The binder in these notes covers a patch of the target built mostly from helices, with strand and loop residues along its edge. The patch is mixed: greasy side chains lie beside acidic, basic and neutral polar ones, so a good partner needs more than one kind of chemistry. The target is a nuclear transport factor 2 family protein from Flavobacteriaceae, and the binder is an antibody Fv. Nothing here was measured at the bench: the structures are models, and each effect was called from how a structure prediction model rated the interface.

Target sequence: MTEQILLAFAEAWSSKNPDAIMTFFAGNCRYAPSICIGEKSVFEGEIEVRKAVKMLIEFDNSISSSVKNIFVNDDFGFWEWEYITQDDEKIMGCDAFKFRGNKIIEKNAFRKINL
Starting binder, heavy (H:) and light (L:) chains: VH: QVQLVQSGAEVKKPGSSVKVSCKASGGISLATIYGWVRQAPGQGLEWVGSVYVYRGETNYARKFQGRVTITADKSSNIAYMELTSLRFEDTAVYYCARNGVEYTPDEITDYRGAFVVWGQGTTVTVSS VL: QSALTQPPSASGSPGQSVTISCTGTYNNIGKYNYVSWYQQHAGKVPKLMIFEVSKRPSGVPDRFSGSKSGNTASLTVSGLQAEDEADYYCSSLADDGTKWVFGGGTKLTVL

A model of the two together, with the target as the first chain:
Amino acid sequence: MTEQILLAFAEAWSSKNPDAIMTFFAGNCRYAPSICIGEKSVFEGEIEVRKAVKMLIEFDNSISSSVKNIFVNDDFGFWEWEYITQDDEKIMGCDAFKFRGNKIIEKNAFRKINL
Amino acid sequence: QVQLVQSGAEVKKPGSSVKVSCKASGGISLATIYGWVRQAPGQGLEWVGSVYVYRGETNYARKFQGRVTITADKSSNIAYMELTSLRFEDTAVYYCARNGVEYTPDEITDYRGAFVVWGQGTTVTVSS
Amino acid sequence: QSALTQPPSASGSPGQSVTISCTGTYNNIGKYNYVSWYQQHAGKVPKLMIFEVSKRPSGVPDRFSGSKSGNTASLTVSGLQAEDEADYYCSSLADDGTKWVFGGGTKLTVL
């Protein structure tokens, strides 16, 4: 796994293409989004993760996004992210990754809460 | 499936500058390094330098340091190489080339350390 | 003076195998598993044949293979065909992994 592969994954999210995004996940993957979808906070396996990805794309109101502070080795990754919404709100967070080869086996996402 | 289309041939005098453009038909990705490789008549390939788009980080071969500037403009989808203080030995074909990440439903391929897509080359002739 | 040393020429008859060497140092081939090989026919642009020492891009026949040992990388072309006649260049990441070096090239002649 490399910084360039994670950047390609970020671009797949920016394309809002579920098939492109899911290419980066392993079949036995686990995804914990930075928000809950309904009451569910964790999705396991390709089918559940694909459903979560599709719903997150549908609710995405961002006009721009970026990633920074990328740390990657063969087993683990980390990045910070931010979105600018249509209302000029900045939403920030971070993701922790586990990898197997060039595939994501775990993506655990967190966001800052603005009060 | 991305093509790199370079600007046309140039004839320059010693001491002048040249700026070669390289347009990426599929756009410029943050996940790519754009490299410039030259080939003098009857000679081998020589790496000039590169830019890593995400970091804006440039690296140049020592012999070109101080004479070359490489940029990538994501808004126009064009990469540039500018070489100043031209000499007769700078006569060459200048190729732009890129690495990157390619993926299919089954596989992710990282071409890090390799130039997988090449432009057609731009002939620069330095002549008095 | 190329940073990587290749023989200036190599030759073989159709159906034979040829191996082209590429010798560098610890600071390039020895240290990094990012060796690539390019084929260039006369008047054409280079084409990537091997990356990451031994991997083939899609569409490159499996008769092209790569390996390395210590500071030396090798390209082997088996089952030589007339269209394999070209110049071949090795390349590696170098120093801190942000720079590239190339070999001087090998002209492969198919007899």
């Amino acid at each position: 796994m490399t910084e360039q592969i994670l950047l390609a994954f970020a671009e797949a999210w920016s394309s809002k293409n579920p098939d492109a995004i899911m290419t980066f996940f392993a079949g036995n993957c686990r995804y914990a989004p930075s928000i809950c979808i309904g009451e569910k906070s964790v999705f396991e396996g390709e089918i559940e993760v694909r459903k979560a990805v599709k719903m997150l794309i549908e609710f995405d109101n961002s006009i721009s996004s970026s990633v920074k502070n990328i740390f990657v080795n063969d087993d683990f990754g980390f990045w910070e992210w931010e979105y600018i919404t249509q209302d000029d709100e900045k939403i920030m967070g971070c993701d922790a990754f586990k990898f197997r080869g060039n595939k994501i086996i775990e993506k655990n996402a967190f966001r800052k809460i603005n009060l | 499936q991305v093509q790199l289309v370079q600007s046309g041939a140039e004839v320059k005098k010693p001491g002048s500058s040249v700026k070669v453009s390289c347009k990426a038909s599929g756009g410029i990705s943050l996940a790519t390094i754009y490299g410039w490789v030259r080939q003098a008549p009857g000679q081998g390939l020589e790496w000039v330098g590169s830019v890593y788009v995400y970091r804006g980080e440039t690296n140049y071969a020592r012999k070109f340091q101080g004479r070359v500037t490489i940029t990538a403009d994501k808004s126009s989808n064009i990469a540039y190489m500018e070489l100043t203080s031209l000499r007769f030995e700078d006569t060459a074909v200048y190729y732009c080339a890129r690495n990157g990440v390619e993926y299919t439903p089954d596989e992710i391929t990282d071409y890090r350390g390799a130039f997988v897509v090449w432009g057609q080359g731009t002939t620069v002739t330095v002549s008095s | 003076q190329s940073a990587l040393t290749q023989p200036p020429s190599a030759s073989g008859s159709p159906g034979q195998s040829v191996t082209i060497s590429c010798t560098g140092t610890y600071n390039n081939i020895g240290k990094y598993n990012y060796v690539s090989w390019y084929q260039q026919h006369a008047g054409k642009v280079p084409k990537l044949m091997i990356f990451e020492v031994s991997k083939r891009p899609s569409g490159v026949p499996d008769r092209f293979s790569g390996s390395k040992s210590g500071n030396t990388a090798s390209l082997t072309v088996s089952g030589l065909q007339a269209e394999d006649e070209a110049d071949y260049y090795c390349s590696s990441l170098a120093d801190d992994g942000t720079k590239w070096v190339f070999g001087g090239g090998t002209k492969l002649t198919v007899l």

Binder residues carry a chain prefix and are numbered sequentially along each chain; target residues are called "target". In the starting model, every listed contact came from the heavy chain. CDR-H1 reached target Q4 and E11, CDR-H2 reached E3, L7 and I70, and CDR-H3 lay over I5, A8, A20, T23 and F24, extending to N102 and K103. This was the first reference.

## Candidate 1: H:S29->N, H:Y54->R, H:R55->L

The first swap was in CDR-H1, the other two in CDR-H2. H:S29 hydrogen-bonded to target E11. H:Y54 packed against L7 and I70 and hydrogen-bonded to the backbone of V67. H:R55 formed a salt bridge with E3.

This candidate was predicted to bind far worse, so the reference stayed. The model did not settle on a pose, leaving no new contacts to read. One likely contributor is H:L55, which has no charge with which to pair with acidic E3.

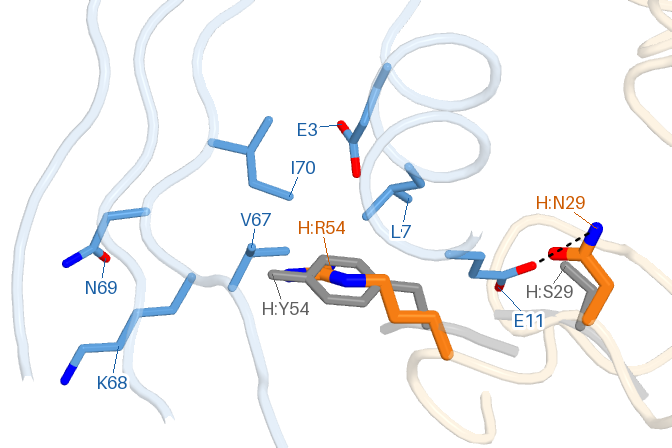
H:Y54->R and H:S29->N near target E3, L7, E11 and V67, with old side chains in gray, new ones in orange and target residues in blue. Only one of the repeated predictions is pictured each time, with dashes for its possible hydrogen bonds; the text follows the consensus of the predictions, so the two can differ.

## Candidate 2: H:T32->A, H:N99->D

H:T32, in CDR-H1, made only slight contact with target Q4. H:N99, in CDR-H3, hydrogen-bonded to that same glutamine.

The pair was predicted to bind better and became the reference. H:A32 still grazed Q4 and H:D99 kept the hydrogen bond, so the contacts don't explain the gain, nor do they show which swap mattered.

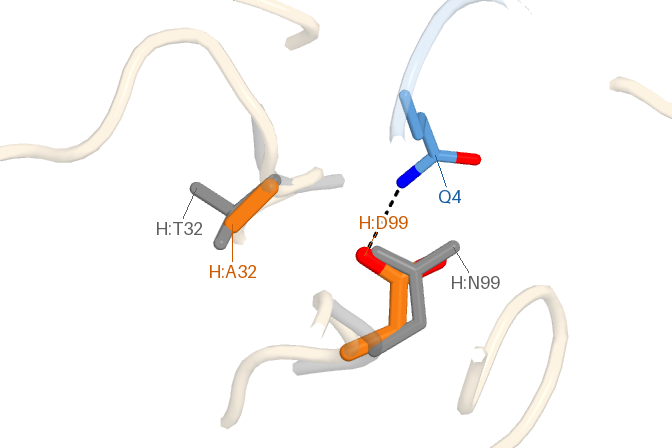
H:N99->D and H:T32->A beside target Q4.

## Candidate 3: H:P105->Y, H:I108->V, H:R112->H

All three swaps fell in CDR-H3. H:P105 lightly touched target T23 and K103, H:I108 packed against I5, F24 and N102, and H:R112 brushed Q4.

Again the prediction was better binding, and these swaps were carried forward. H:V108 now packed on T23 as well and made a backbone hydrogen bond to N102. H:H112 hydrogen-bonded to Q4, while H:Y105 had only a light touch on T23. Nearby, H:Y103 gained packing on A8 and A12, and the backbone of H:D106 hydrogen-bonded to K103. This fuller set of contacts probably helped, but the three swaps share the credit.

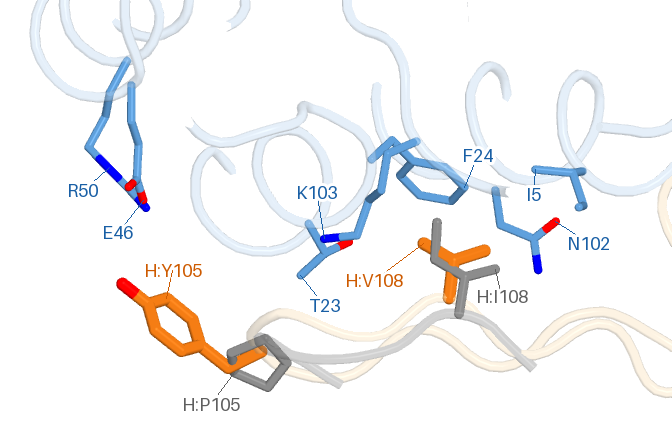
H:I108->V and H:P105->Y near target I5, T23, F24, N102 and K103.

## Candidate 4: H:Y103->T, H:Y105->P, H:H112->E

This set also fell in CDR-H3. In the reference, H:Y103 packed on target A8, A12, A20 and F24, H:Y105 grazed T23, and H:H112 hydrogen-bonded to Q4.

The result was predicted to bind far worse, and the reference held. No reliable pose emerged. Threonine is smaller than tyrosine and has no ring, so it would probably cover less of the greasy surface around F24.

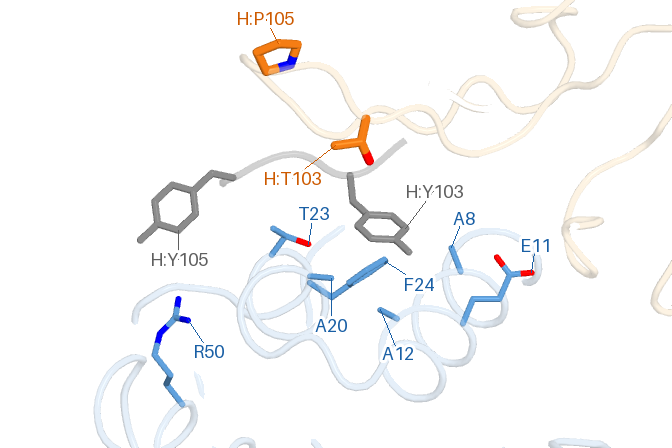
H:Y103->T and H:Y105->P, laid onto the earlier design's pose, near target A8, A12, A20, T23 and F24.

## Candidate 5: H:S29->A, H:Y52->F, H:D99->S

These swaps touched all three heavy-chain loops. H:S29 hydrogen-bonded to target E11. H:Y52, in CDR-H2, hydrogen-bonded to E3 and packed on Q4 and L7. H:D99 hydrogen-bonded to Q4.

Far worse binding was predicted, and nothing was carried forward. The model gave no dependable pose. Alanine and phenylalanine both lack a hydroxyl, so the bonds to E11 and E3 were probably lost.

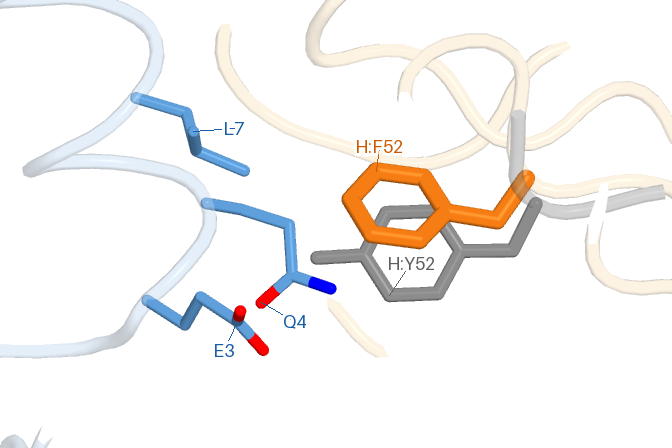
H:Y52->F near target E3, Q4 and L7.

## Candidate 6: H:I33->Y, H:D99->N

H:I33, in CDR-H1, made slight contact with target Q4, the residue to which H:D99 hydrogen-bonded.

This candidate was predicted to bind far worse than the reference, which stayed in place. H:Y33 packed on Q4, and H:N99 kept its hydrogen bond. Elsewhere, H:Y52 lost its packing on L7, and H:Y103 lost A8 and A12. Those losses fit the outcome, though they can't be assigned to one swap. A new contact is no guarantee of a better interface.

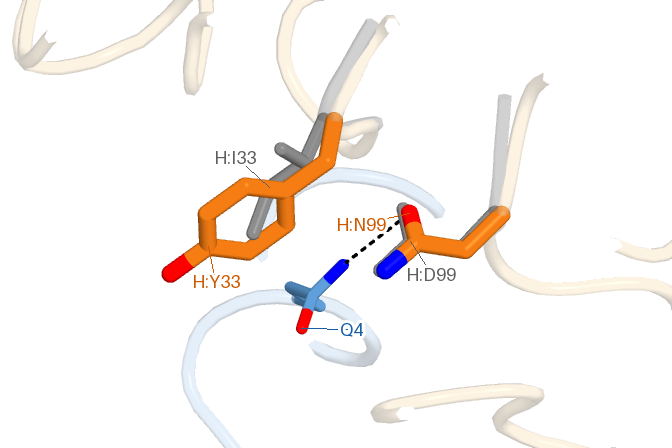
H:D99->N and H:I33->Y beside target Q4.

## Candidate 7: H:S29->N, H:Y103->S, H:V108->Y

H:S29 held its hydrogen bond to target E11, and H:Y103 packed on A8, A12, A20 and F24. H:V108 packed on I5, T23, F24 and N102, with a backbone hydrogen bond to N102.

Predicted binding was far worse, leaving the reference unchanged. The pose was too uncertain to interpret. Serine has no ring to replace tyrosine's, a plausible part of the loss.

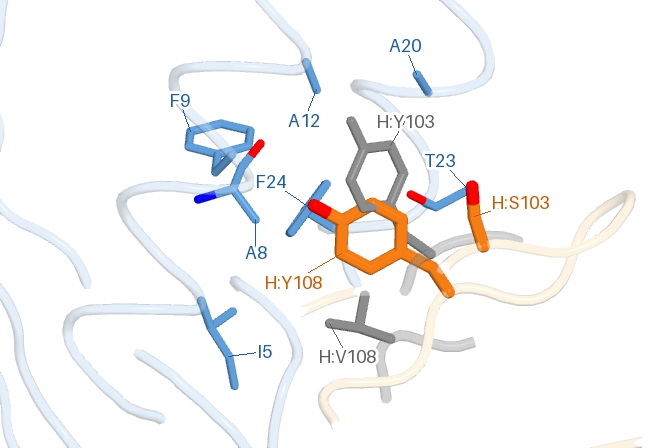
H:V108->Y and H:Y103->S, laid onto the earlier design's pose, near target I5, A8, A20, T23 and F24.

## Candidate 8: H:L30->S, H:Y34->F, H:V108->I

H:L30, in CDR-H1, made a backbone hydrogen bond to target E11. H:Y34 had no steady target contact. H:V108 packed on I5, T23, F24 and N102 and held N102 through its backbone.

The set was predicted to bind far worse and was dropped. H:S30 kept the backbone bond and added another hydrogen bond to E11, and H:F34 still had no steady contact. H:I108 gained packing on K103 but lost T23 and the backbone bond to N102. H:A31 gained packing on Q4, while H:Y52 lost L7 and H:Y103 lost A8. The losses around CDR-H3 may have outweighed the extra bond at E11.

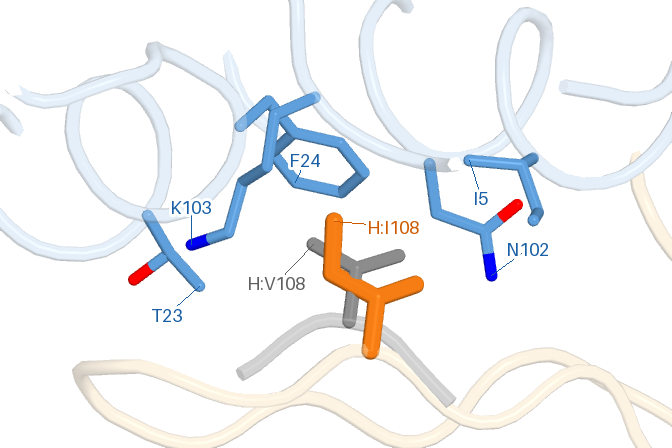
H:V108->I near target I5, T23, F24, N102 and K103.

## Candidate 9: H:Y105->A, H:V108->I

H:Y105 only grazed target T23. H:V108 had the packing and backbone bond just described.

The pair was predicted to bind worse, so the reference stayed. H:A105 lightly touched T23 and K103. H:I108 packed on the same four residues but lacked the backbone bond to N102, and H:Y103 no longer packed on A8 or A12. These losses fit the result, but the two swaps can't be separated.

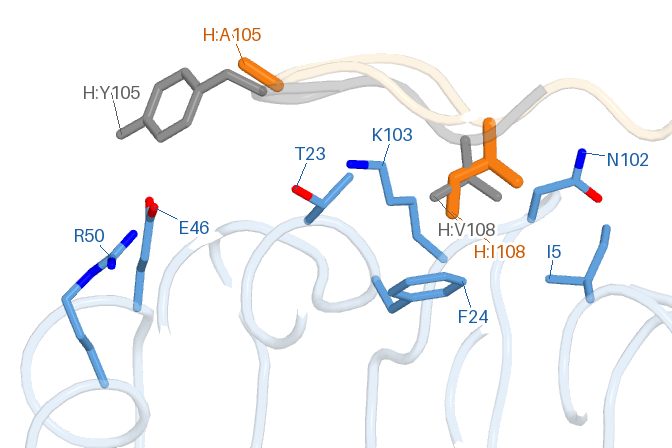
H:V108->I and H:Y105->A near target I5, T23, F24, N102 and K103.

## Candidate 10: H:I33->Y, H:Y103->V, H:D106->Y

H:I33 brushed target Q4, and H:Y103 packed on A8, A12, A20 and F24. H:D106, in CDR-H3, reached K103 through a backbone hydrogen bond.

Far worse binding was predicted, and the reference held. H:Y33 packed on Q4, as did H:A31, and H:Y106 kept the backbone bond. H:V103 packed only on T23 and F24. Contacts also vanished from H:Y52 to L7, H:Y54 to E3 and H:V108 to N102. Valine, small and without a ring, probably covered the alanines poorly.

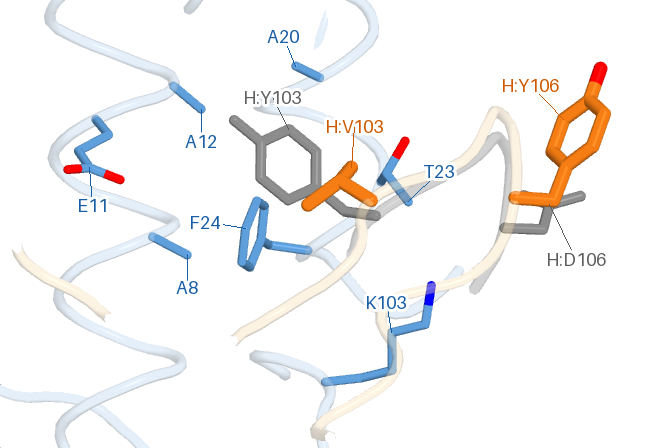
H:Y103->V and H:D106->Y near target A8, A12, A20, F24 and K103.

## Candidate 11: H:I33->L, H:V108->L

H:I33 touched target Q4 lightly. H:V108 packed on I5, T23, F24 and N102 and made its backbone bond to N102.

Mild as these greasy-for-greasy swaps look, the candidate was predicted to bind far worse, and the reference stayed. With no trustworthy pose, the contacts offer no explanation.

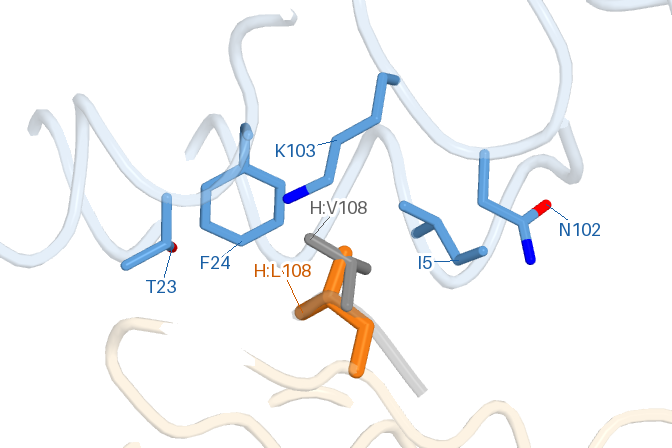
H:V108->L near target I5, T23, F24, N102 and K103.

## Candidate 12: H:S29->T, H:Y103->R

H:S29 hydrogen-bonded to target E11, and H:Y103 packed on A8, A12, A20 and F24.

The prediction was far worse binding, with no change of reference. H:T29 kept the bond to E11. H:R103 packed on A20, T23 and F24 and hydrogen-bonded to T23, but missed A8 and A12. H:Y54 lost its bond to the V67 backbone, and H:V108 lost packing on N102. Arginine's charge and lack of a ring probably suit this greasy area less well.

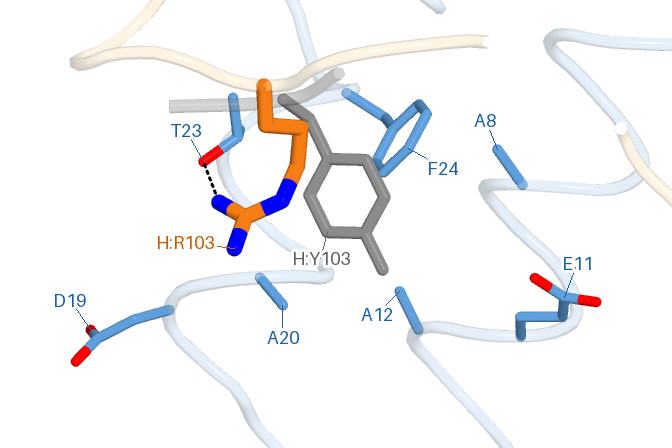
H:Y103->R near target A8, A12, A20, T23 and F24.

## Candidate 13: H:T104->Q, H:D106->Y

H:T104, in CDR-H3, grazed target T23. H:D106 made a backbone hydrogen bond to K103.

This candidate was predicted to bind worse and was not kept. Both direct contacts survived, the second because it depends on backbone rather than side chain. H:Y103, however, lost its packing on A8 and A12, which may be part of the cost.

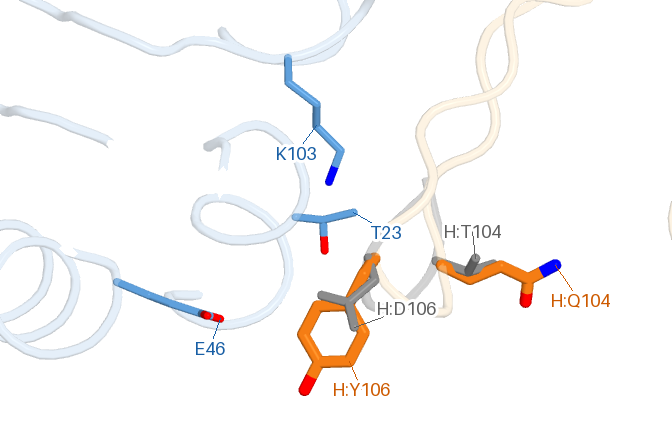
H:D106->Y and H:T104->Q near target T23, E46 and K103.

## Candidate 14: H:V53->L, H:V101->I, H:Y103->H

H:V53, in CDR-H2, had no steady target contact. H:V101 packed on target Q4, I5 and A8, and H:Y103 on A8, A12, A20 and F24.

The trio was predicted to bind better and became the new reference. H:L53 still had no steady contact, and H:I101 packed on the same residues as before. H:H103 kept A20 and F24, gave up A8 and A12, and hydrogen-bonded to T23. Backbone bonds to K103 now came from H:T104 and H:Y105 instead of H:D106. Histidine is both aromatic and polar, which may suit F24 and T23 together, though the gain can't be credited to it alone.

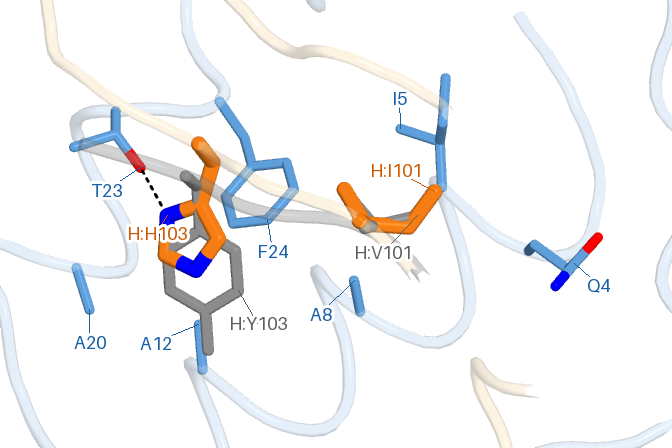
H:Y103->H and H:V101->I near target Q4, I5, A8, A20, T23 and F24.

## Candidate 15: H:I33->E, H:D110->V

H:I33 lightly touched target Q4. H:D110, in CDR-H3, hydrogen-bonded to T2 and packed on I5.

Predicted binding was far worse, and the reference was retained. No clear pose was available. Valine's side chain can't hydrogen-bond, so the link to T2 was probably lost.

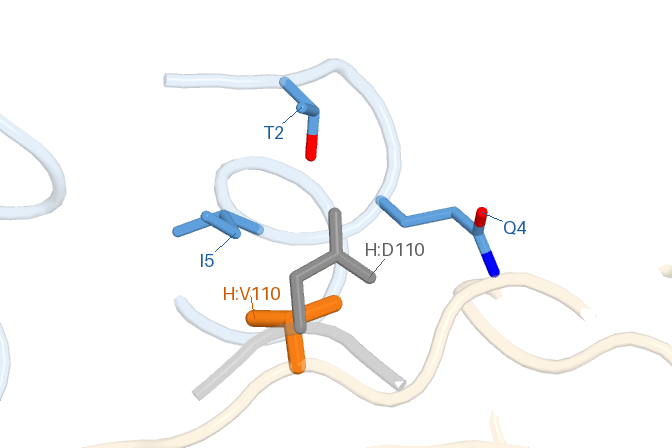
H:D110->V, laid onto the earlier design's pose, near target T2, Q4 and I5.

## Candidate 16: H:S29->G, H:Y54->F, H:Y105->W

H:S29 hydrogen-bonded to target E11, and H:Y54 packed on E3, L7, V67 and I70. In this reference H:Y105 was well engaged: it hydrogen-bonded to D19 and R50, packed on M22 and T23, and made a backbone bond to K103.

The candidate was predicted to bind far worse, and the reference stood. H:G29 merely grazed E11, despite a new backbone bond there from H:A31. H:F54 kept all its packing. H:W105 touched T23, E46 and K103 only lightly. The hydrogen bonds lost at 29 and 105 probably account for some of the drop.

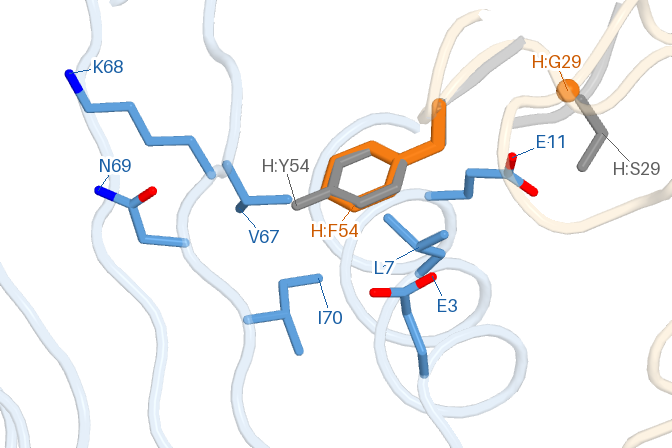
H:Y54->F and H:S29->G near target E3, L7, E11, V67 and I70.

## The final design

The best design overall was the reference set by candidate 14, which was predicted to bind far better than the starting antibody. It carries H:T32->A, H:V53->L, H:N99->D, H:V101->I, H:Y103->H, H:P105->Y, H:I108->V and H:R112->H.

Final binder: VH: QVQLVQSGAEVKKPGSSVKVSCKASGGISLAAIYGWVRQAPGQGLEWVGSVYLYRGETNYARKFQGRVTITADKSSNIAYMELTSLRFEDTAVYYCARDGIEHTYDEVTDYHGAFVVWGQGTTVTVSS VL: QSALTQPPSASGSPGQSVTISCTGTYNNIGKYNYVSWYQQHAGKVPKLMIFEVSKRPSGVPDRFSGSKSGNTASLTVSGLQAEDEADYYCSSLADDGTKWVFGGGTKLTVL

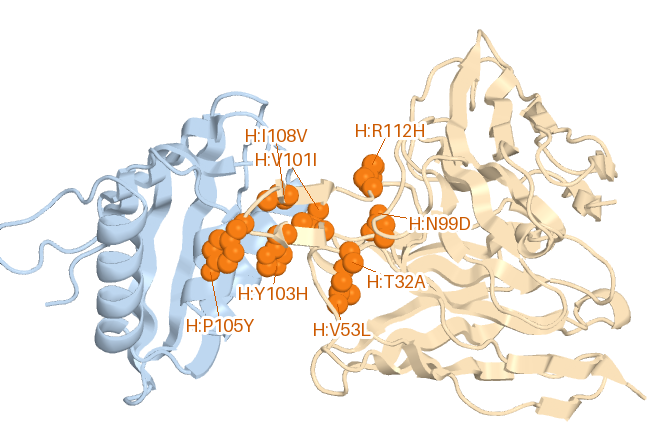
The whole final complex, with the target in pale blue, the binder in pale orange and the side chains that differ from the start as orange spheres.

## What this target wants from a binder

The predictions favored a heavy chain that mixes greasy packing with well-placed polar groups. Because swaps came in groups, these lessons are leanings, not proofs.

In CDR-H3, position 103 favored an aromatic side chain over A20 and F24; histidine appeared in the best design, while threonine, serine, valine and arginine all came in poorer candidates. Position 108 favored valine against I5 and F24, since isoleucine, leucine and tyrosine each accompanied a decline from it. Tyrosine suited 105, where it came to reach D19 and R50; proline, alanine and tryptophan did not hold up. Aspartate at 99 and histidine at 112 served Q4, and aspartate at 110 served T2.

In CDR-H2, the contacts favored tyrosine at 52 and 54 and a positive charge at 55 to meet E3. In CDR-H1, serine at 29 was best left alone for E11, as was isoleucine at 33: every replacement tried at either position came in a far worse candidate.

The main things to avoid are non-aromatic residues at 103, the loss of polar groups facing E3, E11 or T2, and the assumption that a mild swap or an added contact must help.